# Side-chain swaps in an antibody Fv against YukD

The target was the ubiquitin-like protein YukD from Bacillales.

Target sequence: MYIEVTVDLSHYDAEEFDLRLSDFHSIKKMIDIAWQARSISERQREGHWVRVVNKQTAFPGYLTLAECGITTGDRLEIL

Starting Fv, numbered sequentially along each chain: VH: EVQLVESGGGLVKPGGSLKLSCAASGFTFSEYYMSWVRQTPEKRLEWVAMINDSGGQTYYPDSVKGRFTISRDNAKNTLYLQMSSLRSEDTAMYYCARTRSDGSFAYWGQGTLVTVSS VL: DIQMTQSPASQSASLGESVTITCLASQTIGDDLAWYQQKPGKSPQLLIYAADKRKDGVPSRFSGSGSGTKFSFKISSLQAEDFVSYYCQQYDSLPFTFGGGTKLEIK

All structures and binding effects described here were computed, and none was measured.

## Step 1: heavy-chain Y59D, light-chain Y91D

The variant with heavy-chain Y59D and light-chain Y91D was predicted to be strongly affinity-lowering. Heavy-chain Y59 had rested against target L63, while light-chain Y91 had only grazed target Y62. The variant could not be placed reliably. An aspartate near target L63 and E67 may have traded packing for charge repulsion, though neither swap was tested alone. The starting Fv remained the working design.

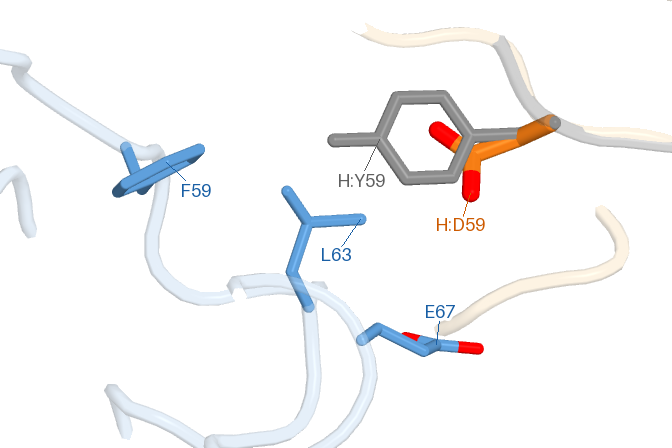
Heavy-chain Y59D laid onto the earlier pose near target F59, L63 and E67, with the old side chain gray, the new one orange and target residues blue. In every panel, a dashed line is a polar contact in that particular model; a bond that most other predictions lack is treated as absent in the text.

## Step 2: heavy-chain Y33G, light-chain Y91F

Heavy-chain Y33G with light-chain Y91F left the binder, by prediction, holding the target about as tightly. Glycine gave up the tyrosine's packing on target W49 and P60, and light-chain L94 lost target L63. Light-chain F91 still skimmed target Y62. New contacts may have compensated: light-chain D31 formed a salt bridge with target R43, and light-chain D32 packed and hydrogen-bonded with target H48. Neither swap was kept.

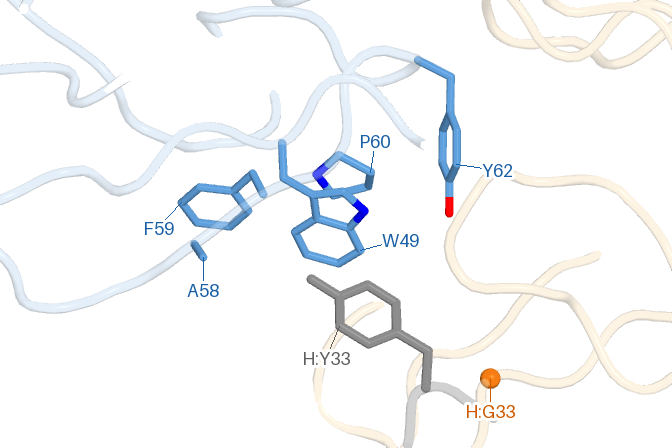
Heavy-chain Y33G beside target W49, A58, F59, P60 and Y62.

## Step 3: heavy-chain R100P, light-chain Y91F

The binder with heavy-chain R100P and light-chain Y91F was expected to bind far less avidly than the working design. Heavy-chain R100 had formed a salt bridge with target E46, and no dependable pose emerged for the variant. Because Y91F had been tolerated in step 2, suspicion fell on the proline, which removed the charge and may have distorted the CDR-H3 backbone. Both swaps were dropped.

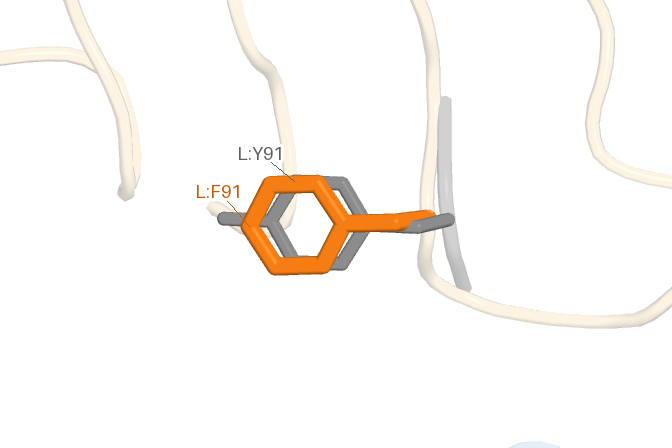
Light-chain Y91F laid onto the earlier pose, with no target residue close enough to draw.

## Step 4: light-chain Y49L and Y91E

The variant with light-chain Y49L and Y91E was modelled as roughly affinity-preserving. Framework residue Y49 had only brushed target E46, and leucine made no lasting contact. Light-chain E91 stayed at the fringe of target Y62, so neither tyrosine seemed to have offered much direct contact to lose. Elsewhere, heavy-chain S101 gained a hydrogen bond to target E46, and light-chain D31 paired with target R43. The working design was unchanged.

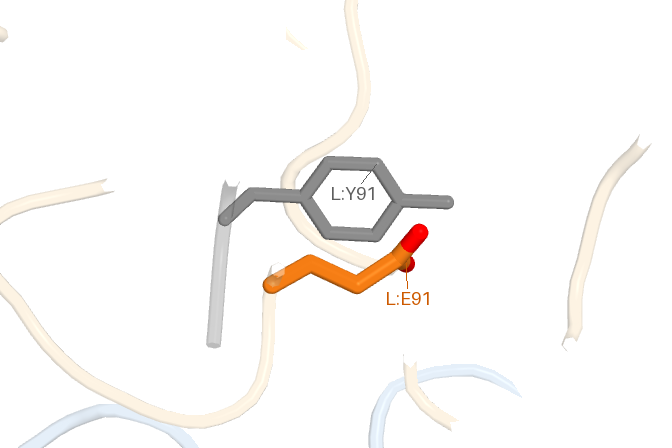
Light-chain Y91E, with no target residue near enough to be shown.

## Step 5: light-chain D92T and L94Y

Light-chain D92T and L94Y were predicted to leave the binder holding the target much less tightly. In CDR-L3, D92 had formed a salt bridge with target K28, and L94 had lain against target Y62 and L63. The variant had no trustworthy pose. Loss of the charge, crowding by the larger tyrosine, or both could have been responsible. The pair was discarded.

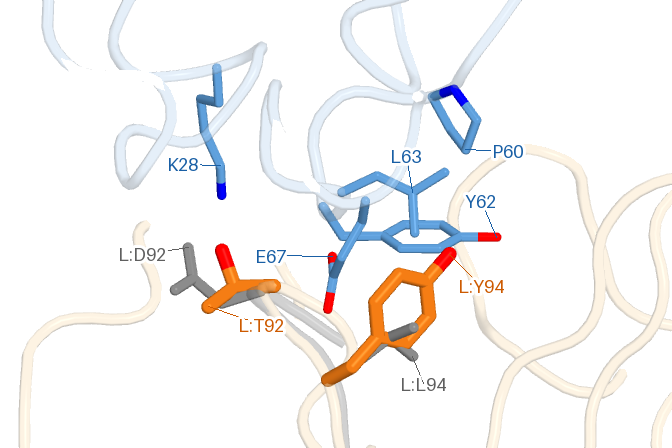
Light-chain L94Y and D92T laid onto the earlier pose near target K28, Y62 and L63.

## Step 6: heavy-chain Y59V and R100N

With heavy-chain Y59V and R100N, the binder was expected to bind about as avidly as the working design. Valine lost the packing on target L63 and scarcely reached target E67, while asparagine gave up the salt bridge to target E46. Light-chain L94 also left target L63. In possible compensation, heavy-chain Q57 hydrogen-bonded to the target E67 backbone, light-chain D31 paired with target R43, and light-chain D32 hydrogen-bonded to target H48. Neither swap was carried forward.

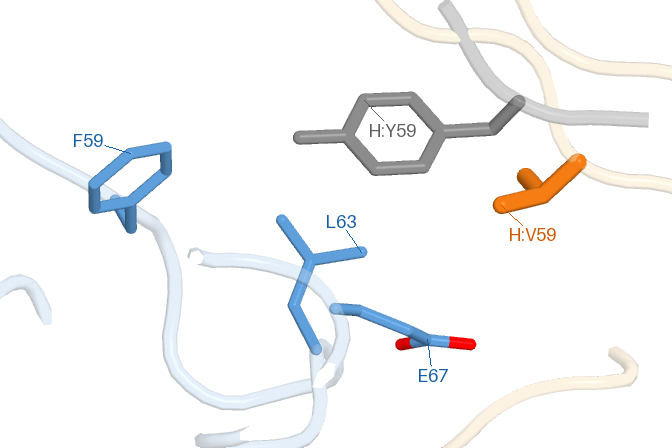
Heavy-chain Y59V beside target F59, L63 and E67.

## Step 7: light-chain D92Y and F96Y

The variant with light-chain D92Y and F96Y was computed to be sharply affinity-lowering. One swap removed a salt-bridge partner of target K28, and the other added a hydroxyl to a ring packed against target Y62. Burying an unpaired hydroxyl can be costly, but no reliable pose was found to separate that possibility from the lost charge. The working design stood.

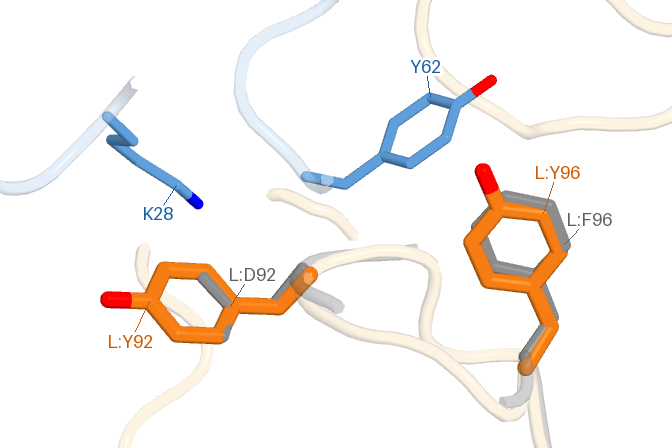
Light-chain D92Y and F96Y laid onto the earlier pose near target K28 and Y62.

## Step 8: heavy-chain Y59M and S101W

Heavy-chain Y59M and S101W left the modelled binding about as tight as before. Methionine preserved the packing on target L63. Tryptophan, like serine, lay against target W49 and made a backbone hydrogen bond to it, which suggested that this contact depended little on the side chain. Light-chain L94 lost target L63, while new bonds joined heavy-chain Q57 to target E67, light-chain I29 to target K28, and light-chain D31 to target R43. The swaps were not retained.

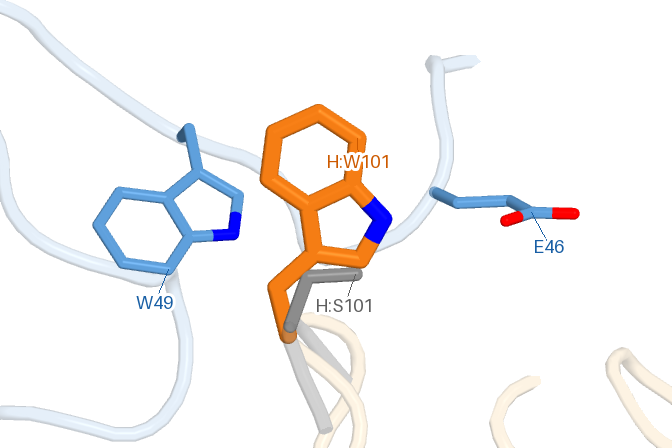
Heavy-chain S101W beside target E46 and W49.

## Step 9: light-chain Y91H and S93G

The binder with light-chain Y91H and S93G was expected to bind far more avidly than the working design. Both positions only grazed target Y62, before and after, so their contacts did not explain the gain. Heavy-chain D102 stopped packing against target E46, perhaps easing repulsion between the acids, and glycine may have let CDR-L3 settle more comfortably. Neither swap could be credited alone, and both entered the working design.

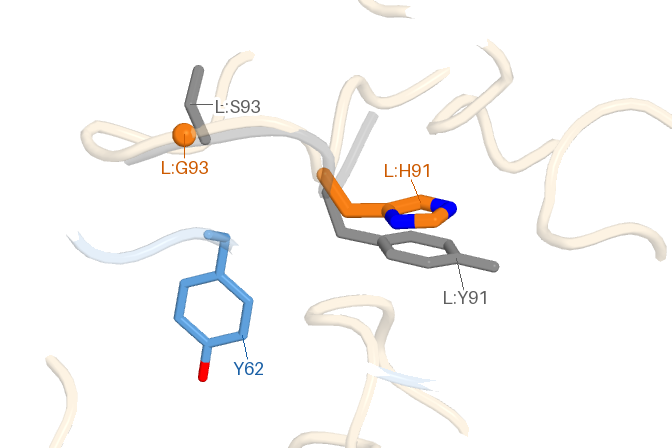
Light-chain Y91H and S93G beside target Y62.

## Step 10: heavy-chain Y33F and T99N

The variant with heavy-chain Y33F and T99N was predicted to be affinity-enhancing. Phenylalanine kept the packing on target W49 and P60, a largely nonpolar patch that may have suited a ring without a hydroxyl. Asparagine lost the threonine's faint contact with target Y62, and heavy-chain Y59 gained packing against target E67. The share of each swap was unresolved, and both were carried forward.

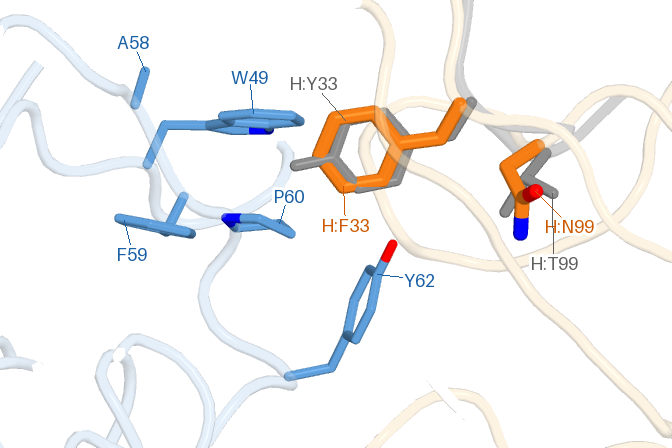
Heavy-chain Y33F and T99N beside target W49, P60 and Y62.

## Step 11: light-chain D32V and D92E

Light-chain D32V and D92E were predicted to leave the binder gripping the target much less tightly. Valine abolished the salt bridge from light-chain D32 to target K28. Light-chain D92 by then lay only at the edge of target K28 and Y62, and glutamate merely skimmed the latter. Keeping an acid at position 92 thus apparently could not cover for the lost bridge. Both swaps were rejected.

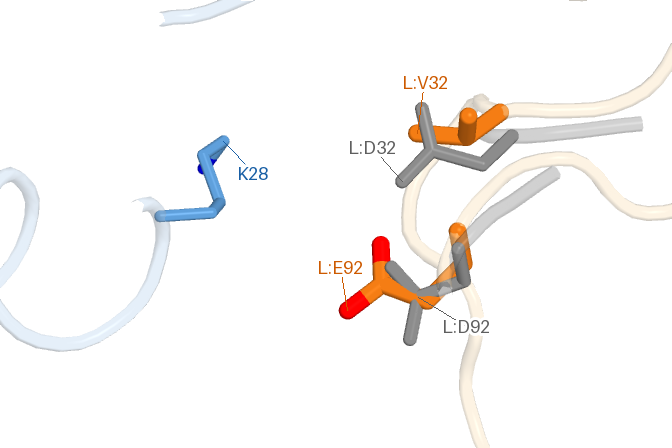
Light-chain D92E and D32V beside target K28.

## Step 12: heavy-chain R100Y, light-chain D32Q

With heavy-chain R100Y and light-chain D32Q, the binder was expected to bind much less avidly than the working design. The salt bridges to target E46 and K28 both disappeared, leaving tyrosine brushing target E46 and glutamine brushing target H48. Loss of the arginine had been tolerated in step 6, on an earlier design, so losing the aspartate or both bridges together seemed the likelier cause. Neither swap was kept.

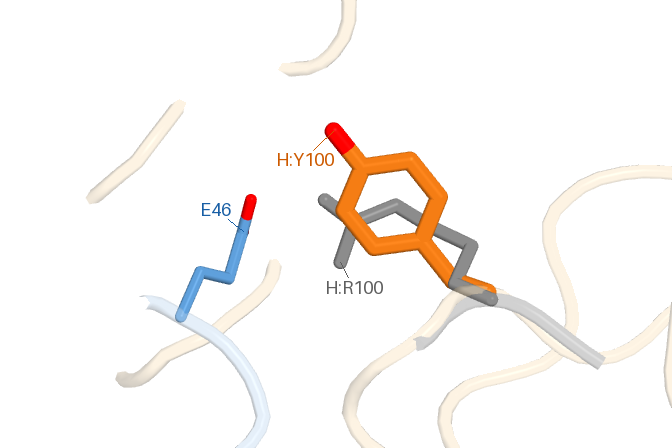
Heavy-chain R100Y beside target E46.

## Step 13: heavy-chain F33R and Y59S

The variant with heavy-chain F33R and Y59S was modelled as strongly affinity-lowering. Arginine held on to target P60 but lost target W49. Serine hardly reached target L63 and no longer packed against target E67. The pose shifted, and light-chain L94 lost its packing on target L63. Each aromatic position had tolerated a smaller residue in an earlier pair, so removing both rings or adding a charge may have been too much. The working design stayed as it was.

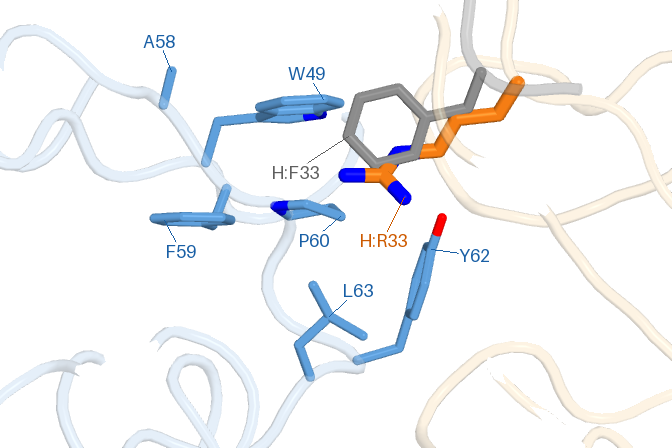
Heavy-chain F33R beside target W49, P60, Y62 and L63.

## Step 14: heavy-chain F33Y, light-chain L94D

Heavy-chain F33Y with light-chain L94D left the predicted binding far weaker. The binder took a different pose, with the tyrosine displaced from target W49 and P60 to the margins of target T64 and E67. Whereas leucine had covered target Y62 and L63, aspartate hydrogen-bonded to target S22 and the target M1 backbone, close to the like charge of target D23. Heavy-chain Y33 had fitted the original pose, so placing an acid on a hydrophobic patch was the more plausible cause. Both swaps were dropped.

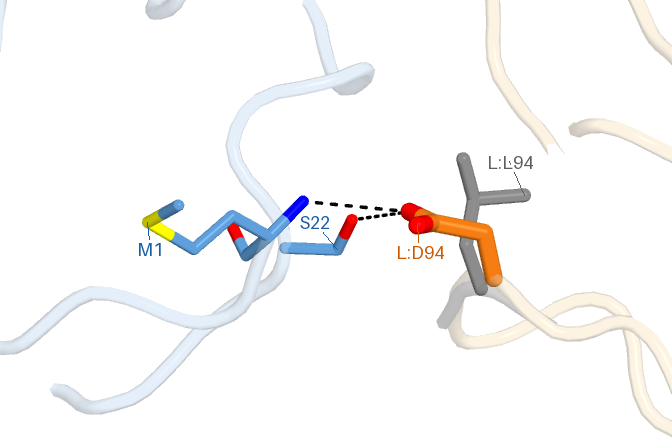
Light-chain L94D near target M1 and S22, with the old binder laid onto the new pose.

## Step 15: heavy-chain Y59R, light-chain L94K

The binder with heavy-chain Y59R and light-chain L94K was expected to bind far less avidly than the working design. The outgoing residues had both packed against target L63, and no convincing pose was obtained for their replacements. Burying positive charges around that leucine may have cost more than nearby target E67 could repay. The pair was set aside.

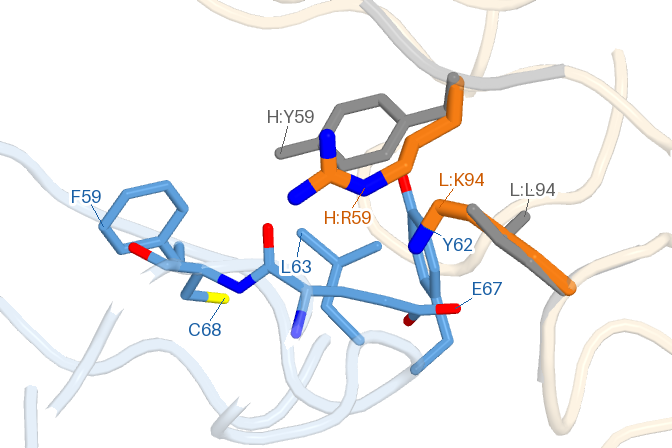
Light-chain L94K and heavy-chain Y59R laid onto the earlier pose near target F59, Y62, L63 and E67.

## Step 16: heavy-chain Q57K and Y59W

The variant with heavy-chain Q57K and Y59W was computed to be affinity-enhancing. Lysine lay against target F59, as glutamine had. The tyrosine had packed on target L63 and E67, whereas tryptophan spanned target F59 and L63 and hydrogen-bonded to the target E67 backbone. A broad indole with an NH donor plausibly suited this nonpolar patch and its polar edge, although its effect was not isolated. Both swaps joined the working design.

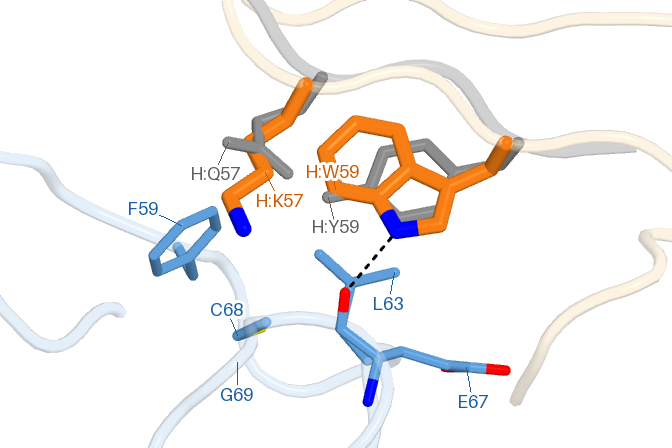
Heavy-chain Y59W and Q57K beside target F59, L63, E67, C68 and G69.

## The resulting design

The best design carried light-chain Y91H and S93G with heavy-chain Y33F, Q57K, Y59W and T99N. It was predicted to bind far better than the starting Fv, and its interface was modelled with confidence.

Final sequence: VH: EVQLVESGGGLVKPGGSLKLSCAASGFTFSEYFMSWVRQTPEKRLEWVAMINDSGGKTWYPDSVKGRFTISRDNAKNTLYLQMSSLRSEDTAMYYCARNRSDGSFAYWGQGTLVTVSS VL: DIQMTQSPASQSASLGESVTITCLASQTIGDDLAWYQQKPGKSPQLLIYAADKRKDGVPSRFSGSGSGTKFSFKISSLQAEDFVSYYCQQHDGLPFTFGGGTKLEIK

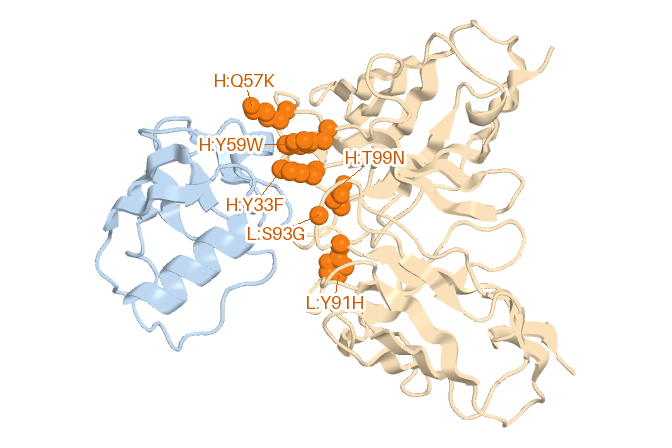
The whole final complex, with the target pale blue, the binder pale orange and side chains that differ from the start as orange spheres.

## What the predictions favored

The predictions favored aromatic and hydrophobic side chains over the target's nonpolar surface. Heavy-chain F33 covered target W49 and P60, and heavy-chain W59 covered target F59 and L63 while bonding to the target E67 backbone. Heavy-chain K57 also leaned on target F59. Heavy-chain M50 and light-chain L94 and F96 gathered around target Y62, with the leucine reaching target L63 as well. Nearby, light-chain H91 and G93 were strongly favored as a pair despite little direct contact.

Polar contacts complemented this packing. Heavy-chain R100 paired with target E46 and heavy-chain S101 bonded to target E46 and W49, though each position had tolerated a replacement. Aspartates at light-chain 32 and 92, near target K28, appeared worth keeping: every pair of swaps that altered either fared far worse, even though their salt bridges were not among the final model's main contacts.

The changes to avoid, all inferred from paired swaps, were a charge at heavy-chain 59, a charge or a bulky ring at light-chain 94, proline at heavy-chain 100, and simultaneous loss of the rings at heavy-chain 33 and 59.